Edits to a nanobody against a bacterial DNA polymerase beta domain protein region

Target, a DNA polymerase beta domain protein region from Bacteria: MTPLLKEARSRLEETLLAAFPDLQGVYLFGSAASGAPREDSDVDLGLLLPPGGLPPDPWKLGETGARLEGILGRPVDLVDLRRADTVFRHQVVSTGRLLLVRDPRAAAEFEMLTLSFYQKLNEERREILEEIRRTGRVLHP

Starting nanobody, numbered sequentially along the chain: DVQLQESGGGLVQAGGSLRLSCAASGSLAGMLRVGWWRQAPGKEREFVARINMYGRPYLADSVKGRFTISIDSAENTLALQMNRLKPEDTAVYYCFAYGGINYWGQGTQVTVSS

Folding the sequences together gives this model.
């Protein structure tokens, strides 16, 4: 995976910028759900697009993923990071790698806010769990 | 936090059909991928099918042409339509979702008699 990504980096960037001219950055993260990660696993890419715009056309995301699959020889899945939930964004920021950066300030801000929102989410969950423990009411997943 | 609940398993004769369903407590549309794995007795869990958030399916070679995967966004459910079932399809079928972390269902038994 790593040597393939190094060789293909400029092709990846060209393809992504052709589809998303205002792209701010790209994160590489994760592997196929539930499977033990292998070198032939999916390539998961998180796209950082400007805030406030319309969501990307799903067909465009799917077509771009297919073009990248042709380049990499692996299935490629794309996600619009700003539209992902807090847990998802945190996993990408904390365990992924910033593969491409077009707007370093936007990427830094996104990461800072993601960690801040995740910490706030954990505080709310902790307070809820402490209340459940104190009152004796138990909620099962 | 997403909880997954499978249904639709059971006993069916070879050549028959079953439709598995997976209901989710959180939005499946926010997941990168959702899908199905299965585990037969004495064997390792194996991939069956998945679908990404844009509707692109991927199926294992052993089930291509027989199984179809779909998401019903309105009902927030994932479905696996299984046709022309074979005894070797006998397994516990697990729903999964991936959205930064993995979520798994408890599994539903499918038994295909000859």
């Amino acid at each position: 995976m790593t040597p393939l990504l190094k060789e293909a980096r400029s092709r990846l960037e060209e393809t992504l910028l052709a589809a998303f001219p205002d792209l701010q950055g790209v994160y590489l993260f994760g592997s196929a759900a539930s499977g033990a990660p292998r070198e032939d696993s999916d390539v998961d890419l998180g796209l950082l697009l400007p805030p406030g715009g319309l969501p990307p056309d799903p067909w465009k995301l799917g077509e771009t993923g297919a073009r990248l699959e042709g380049i990499l020889g692996r299935p490629v899945d794309l996600v619009d990071l700003r539209r992902a939930d807090t847990v998802f964004r945190h996993q990408v920021v904390s365990t992924g790698r910033l593969l491409l950066v077009r707007d370093p300030r936007a990427a830094a801000e996104f990461e800072m806010l993601t960690l801040s929102f995740y910490q706030k989410l954990n505080e709310e969950r902790r307070e809820i769990l402490e209340e459940i423990r104190r009152t004796g009411r138990v909620l099962h997943p | 936090d997403v909880q997954l609940q499978e249904s639709g398993g059971g006993l069916v004769q070879a050549g028959g059909s079953l439709r598995l369903s997976c209901a989710a407590s959180g939005s499946l549309a926010g997941m990168l991928r959702v899908g199905w794995w299965r585990q037969a007795p004495g064997k390792e869990r194996e991939f069956v099918a998945r679908i990404n958030m844009y509707g692109r399916p991927y199926l294992a070679d052993s089930v291509k042409g027989r199984f179809t995967i779909s998401i019903d966004s309105a009902e927030n459910t994932l479905a696996l339509q299984m046709n022309r079932l074979k005894p070797e399809d006998t397994a516990v079928y697990y729903c999964f979702a991936y959205g930064g972390i993995n979520y798994w269902g408890q599994g539903t038994q499918v038994t295909v008699s000859s």

All structures and outcomes here came from computational prediction, and none was measured in a laboratory.

Step 1 combined R33->V in CDR1 with Y98->L in CDR3, and predicted affinity decreased sharply. Binder R33 had formed salt bridges with target D42, D44 and D77, while Y98 had packed against target F29. The variant could not be placed with confidence. Valine cannot pair with these acidic residues, a likely cost, although the two edits were not separated.

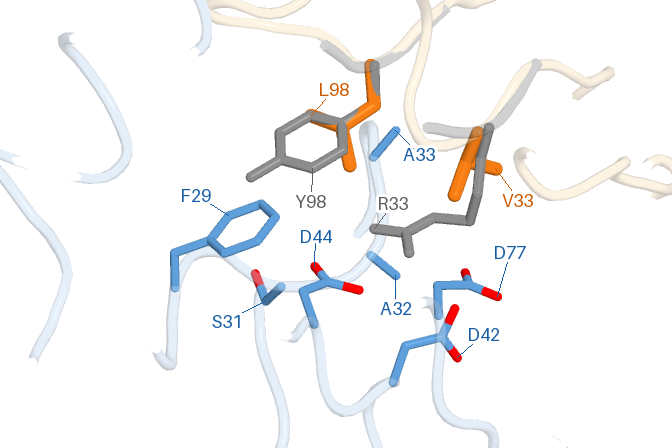
R33->V and Y98->L overlaid on the earlier pose near target F29, D42, D44 and D77, with old side chains gray, new ones orange and target residues blue. The close-ups each come from a single predicted structure, whose polar contacts are dashed; the text counts only contacts that most of the models share.

In step 2, R33->F and Y54->D caused a large decrease in predicted affinity and left no reliable pose. Binder Y54, in CDR2, had lain against target helix residues P58 and L61 and hydrogen-bonded to the backbone of L78. Aspartate put a short, charged group at that nonpolar patch, while phenylalanine removed the charge facing the target's aspartates. Either could have been responsible.

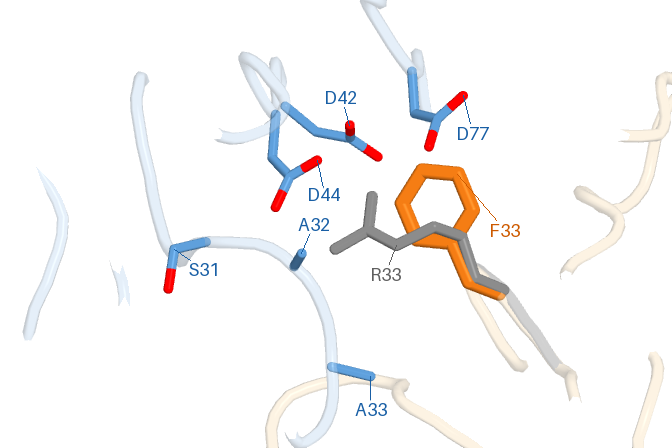
R33->F overlaid on the earlier pose near target D42, D44 and D77.

Step 3 paired L32->I with Y98->F, and predicted affinity fell steeply. Binder L32, in CDR1, had nestled against target F29, D44, D77 and F88, close to Y98. Both edits were conservative, yet the binding mode became uncertain. Isoleucine branches nearer the backbone than leucine and may have fitted poorly, though this pair could not establish that.

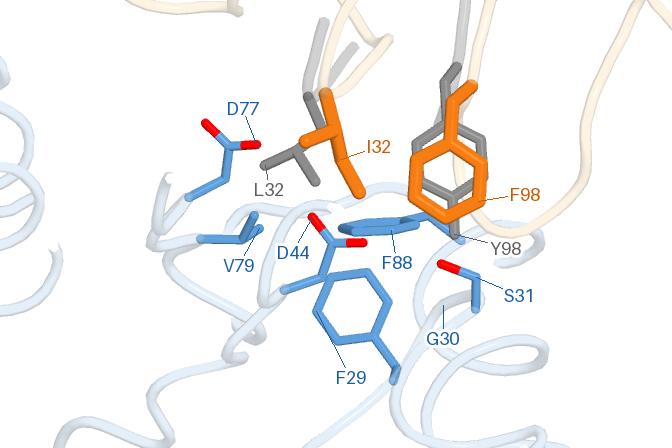
L32->I and Y98->F near target F29, D44, D77 and F88.

Step 4 made the single CDR3 edit G100->E, which greatly decreased predicted affinity. The glycine had only grazed target F88 and Q91, and the variant had no dependable pose. Glutamate may have crowded that helix, or the loop may have needed a backbone shape that glycine adopts more easily.

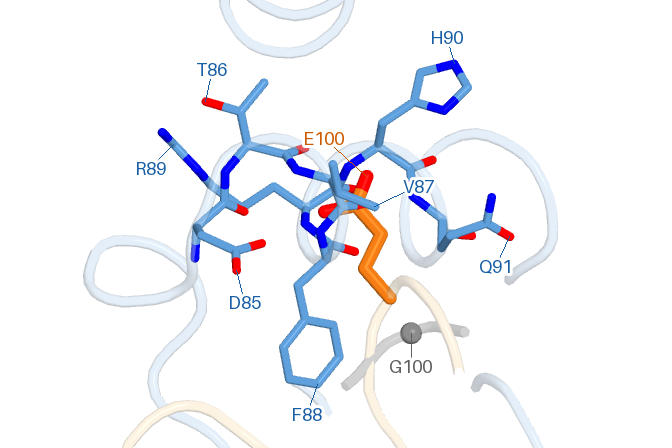
G100->E overlaid on the earlier pose near target V87, F88 and Q91.

With G30->A in CDR1, step 5 increased predicted affinity and became the baseline. Like the glycine, binder A30 barely reached target F88, but elsewhere Y54 gained packing against target L78. Alanine restricts backbone motion, so the benefit may have come indirectly from a steadier loop.

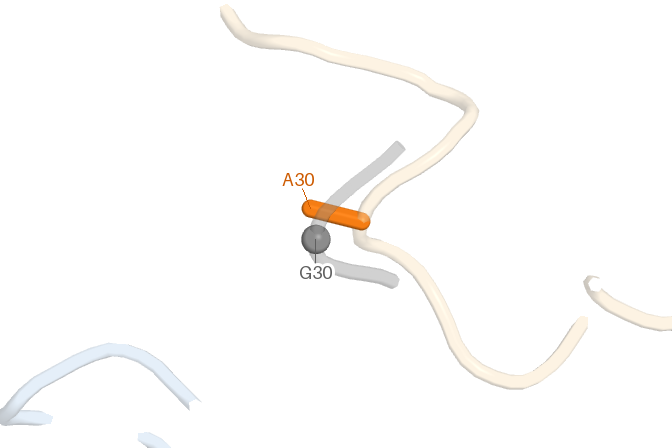
G30->A, with no target residue close enough to be drawn.

Step 6 introduced Y58->R in CDR2 and G99->N in CDR3, and predicted affinity increased. Binder Y58 had made no lasting contact, whereas arginine formed a salt bridge with target E69 and packed against P75, suiting its charged tip and long stem. N99 packed against target F88, which glycine had only brushed, and the G100 backbone gained a hydrogen bond to target Q91. Binder L32 lost its packing on F88, and Y98 its packing on F29. Both edits were carried forward, their separate contributions unknown.

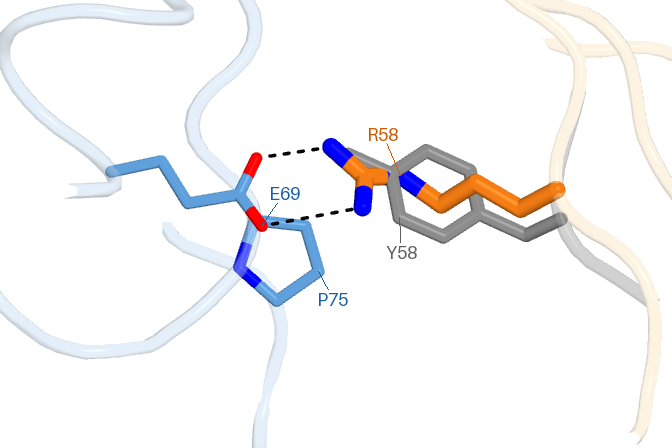
Y58->R near target E69 and P75.

The CDR1 edit M31->F in step 7 also increased predicted affinity and joined the baseline. Neither methionine nor phenylalanine touched the target consistently, so the contacts did not explain the gain.

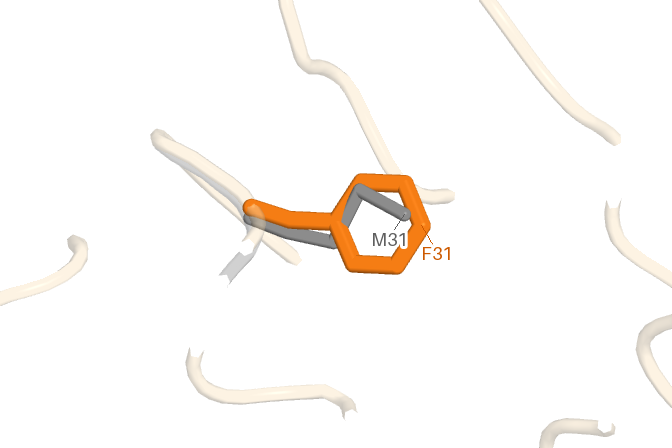
M31->F, with no target residue near enough to be shown.

Step 8 tested R58->M with G100->H, and predicted affinity dropped markedly. No trustworthy pose remained. Methionine could not keep the salt bridge to target E69, and histidine added a ring where the binder's backbone had hydrogen-bonded to target Q91. Lost charge and added bulk were both plausible causes.

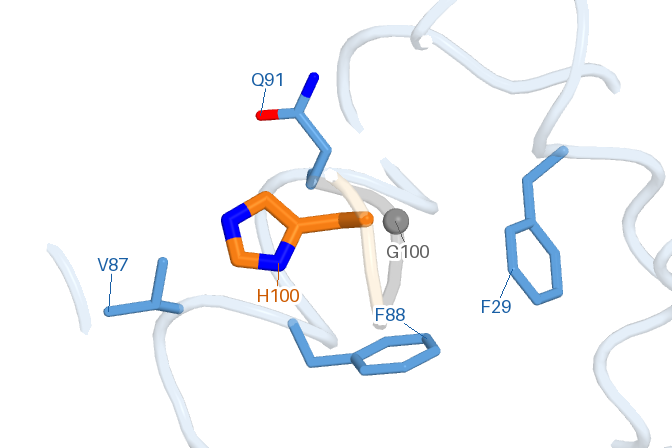
G100->H near target F29, V87, F88 and Q91.

In step 9, Y54->F alone produced a large decrease in predicted affinity. The tyrosine had packed against target P58, L61, G62 and L78 and hydrogen-bonded to the L78 backbone. Phenylalanine kept the ring and lacked only the hydroxyl, yet the complex could no longer be modelled confidently. This suggested that the hydrogen bond was an important anchor.

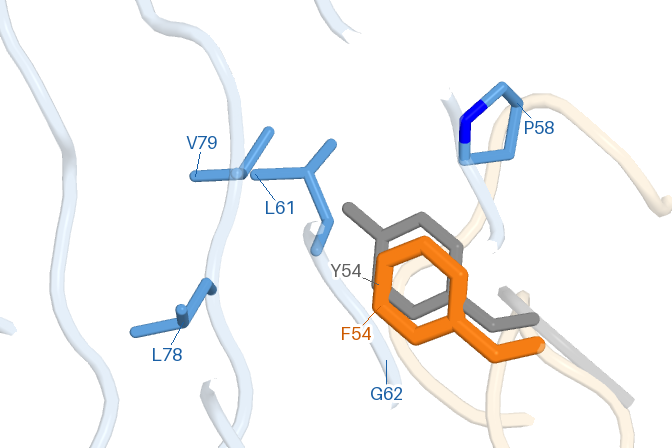
Y54->F near target P58, L61, G62 and L78.

Step 10 combined Y98->S and I101->T in CDR3, and predicted affinity was much lower, with no settled pose. In the baseline, binder Y98 hydrogen-bonded to target D44 and I101 packed against target Q91. Serine retained a hydroxyl but was probably too short to fill the tyrosine's place. The effect of the more polar threonine could not be separated from this.

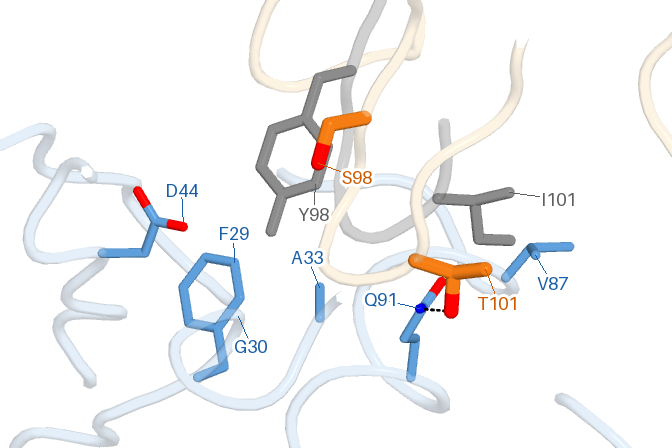
Y98->S and I101->T near target F29, D44, V87 and Q91.

I101->P, in step 11, decreased predicted affinity substantially. The isoleucine had rested on target Q91, whereas the variant's placement was uncertain. Proline constrains the backbone and lacks an amide hydrogen, so it may have distorted CDR3 next to G100.

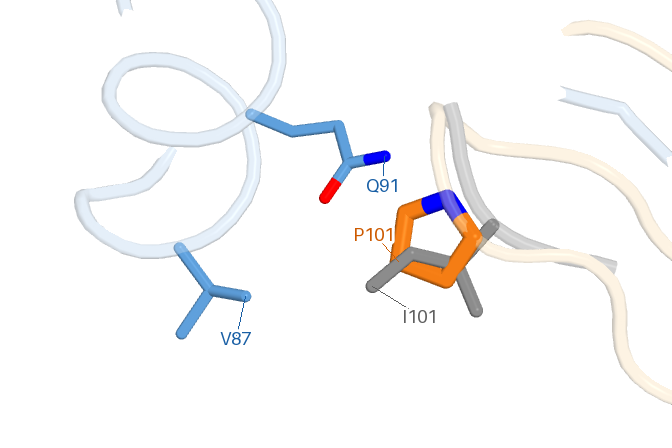
I101->P near target V87 and Q91.

Step 12 paired Y98->F with I101->G, which increased predicted affinity and gave a new baseline. Binder F98 traded the hydrogen bond to target D44 for packing against target F29, G30 and D44. G101 scarcely touched target Q91, and the G100 backbone lost its hydrogen bond to that residue. Better seating of the ring or a freer loop may have outweighed these losses. The result suggested that proline's cost had come from its backbone constraint more than from lost isoleucine packing. It also cast suspicion on L32->I in step 3, although the surrounding sequence had since changed.

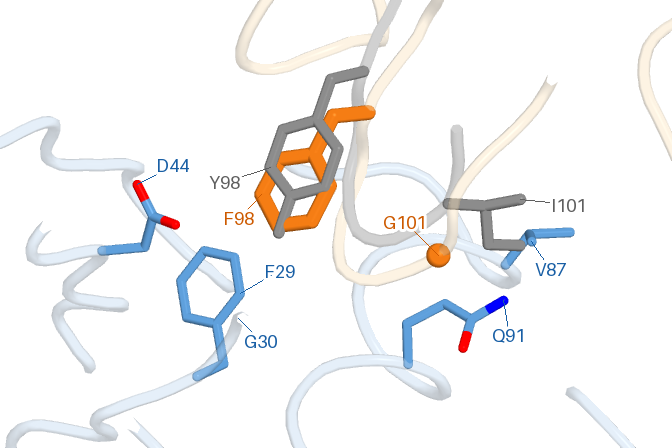
Y98->F and I101->G near target F29, G30, D44 and Q91.

In step 13, R58->Y with G100->S led to a steep decrease in predicted affinity and no credible pose. Restoring the tyrosine removed the charge that paired with target E69. Serine added a side chain where glycine had lightly touched target F29, F88, Q91 and T95. Neither edit could be blamed individually.

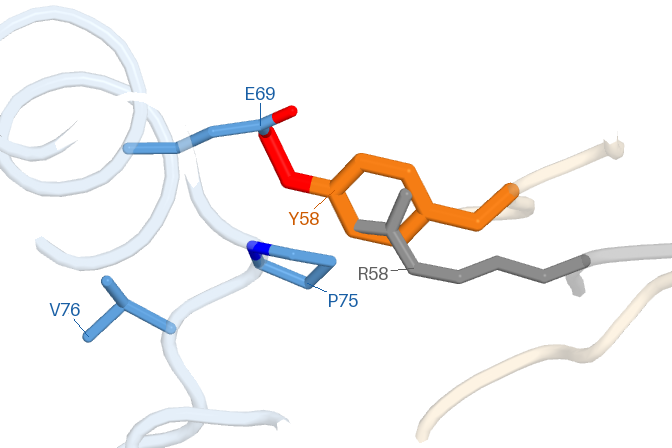
R58->Y near target E69, P75 and V76.

Step 14 combined R56->K in CDR2 with G100->S, and predicted affinity again decreased greatly. Binder R56, salt-bridged to target E69 in the starting design, by now only skimmed A66 and E69. Lysine formed a salt bridge with E69, and S100 lightly touched target V87, F88 and Q91, but the pose shifted. Binder L32 gained packing on target V79 and lost it on D44, while Y54 lost its packing on target L78. The new salt bridge apparently did not compensate. Serine was a suspect, since every replacement of G100 had accompanied a decrease.

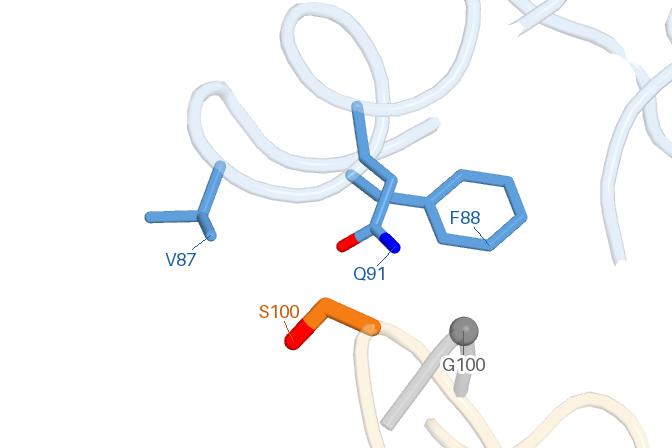
G100->S near target V87, F88 and Q91, with the old binder overlaid on the new pose.

Step 15 made L32->M and F98->L, for a large decrease in predicted affinity. Binder L32 had packed against target F29, D44, D77 and F88, and F98 against target F29, G30 and D44. Both replacements were hydrophobic, yet the pose became unreliable, suggesting that side-chain shape mattered at one or both positions.

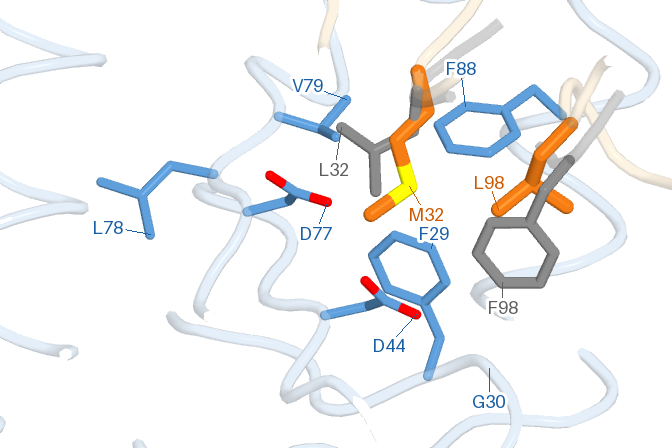
L32->M and F98->L near target F29, G30, D44, D77 and F88.

With R33->H and Y54->I in step 16, predicted affinity fell sharply and no binding mode was well supported. Histidine is shorter than arginine and mostly neutral, making it a poor partner for target D42, D44 and D77. Isoleucine offered neither a ring for the patch around target P58 and L61 nor a hydroxyl for the L78 backbone. Both losses may have contributed.

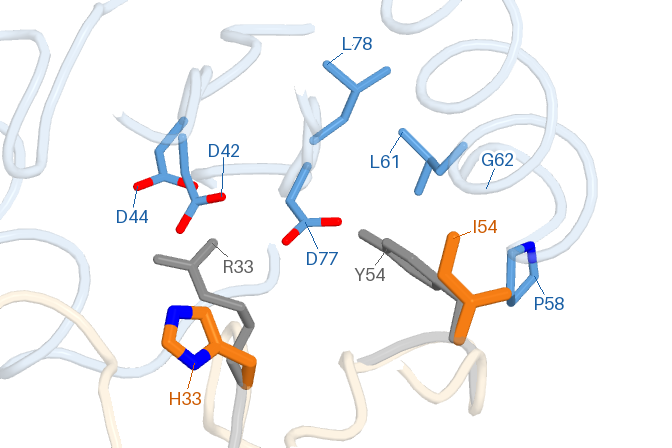
Y54->I and R33->H overlaid on the earlier pose near target D42, D44, P58, L61, D77 and L78.

Step 17 tested R58->W alone, and predicted affinity decreased by a wide margin, leaving the pose undetermined. Tryptophan might have packed against target P75 as arginine had, but could not form the salt bridge with E69. Loss of charge was consistent with the methionine and tyrosine variants, though bulk may also have mattered.

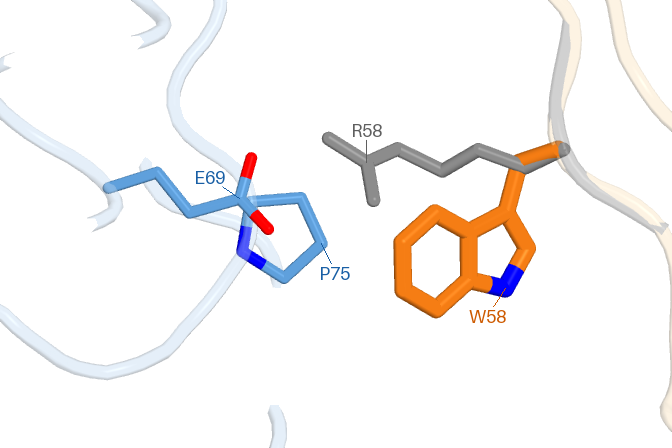
R58->W overlaid on the earlier pose near target E69 and P75.

The best design overall was the baseline from step 12, carrying G30->A, M31->F, Y58->R, Y98->F, G99->N and I101->G. Its predicted affinity was far higher than that of the starting nanobody, and its interface was modelled with confidence.

Final nanobody: DVQLQESGGGLVQAGGSLRLSCAASGSLAAFLRVGWWRQAPGKEREFVARINMYGRPRLADSVKGRFTISIDSAENTLALQMNRLKPEDTAVYYCFAFNGGNYWGQGTQVTVSS

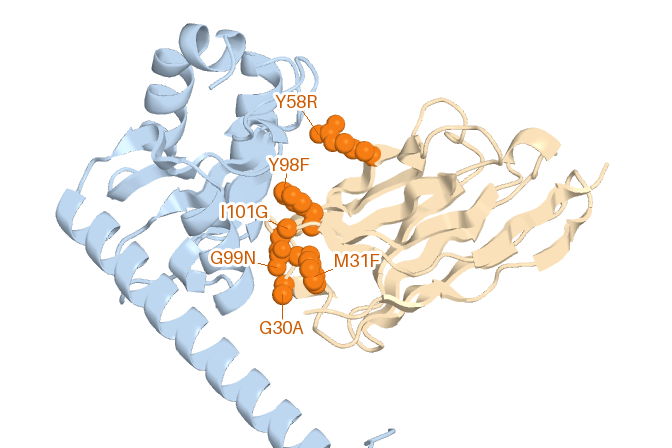
The final complex, with the target pale blue, the binder pale orange and side chains that differ from the start as orange spheres.

Against this target, the predictions favored positive charge facing the acidic residues: binder R33 at D42, D44 and D77, R50 at D42, and R58 at E69. They favored tyrosine at binder position 54, with its ring against target P58, L61 and G62 and its hydroxyl available to the L78 backbone. Around target F29 and F88, they favored leucine at binder position 32, an aromatic ring at 98 and asparagine at 99, although edits at these positions were only made in pairs. Binder N52 and Y103 hydrogen-bonded to target D77 and Q91, respectively, and M53 packed against target V79, but these positions, like R50, were never varied. Alanine at binder position 30 and phenylalanine at 31 helped with little or no direct contact, and glycine suited 100 and 101. The changes to avoid, according to the predictions, were removing the hydroxyl at 54, placing proline at 101 and, with less direct evidence, removing the charge at 33 or 58 or adding any side chain at 100.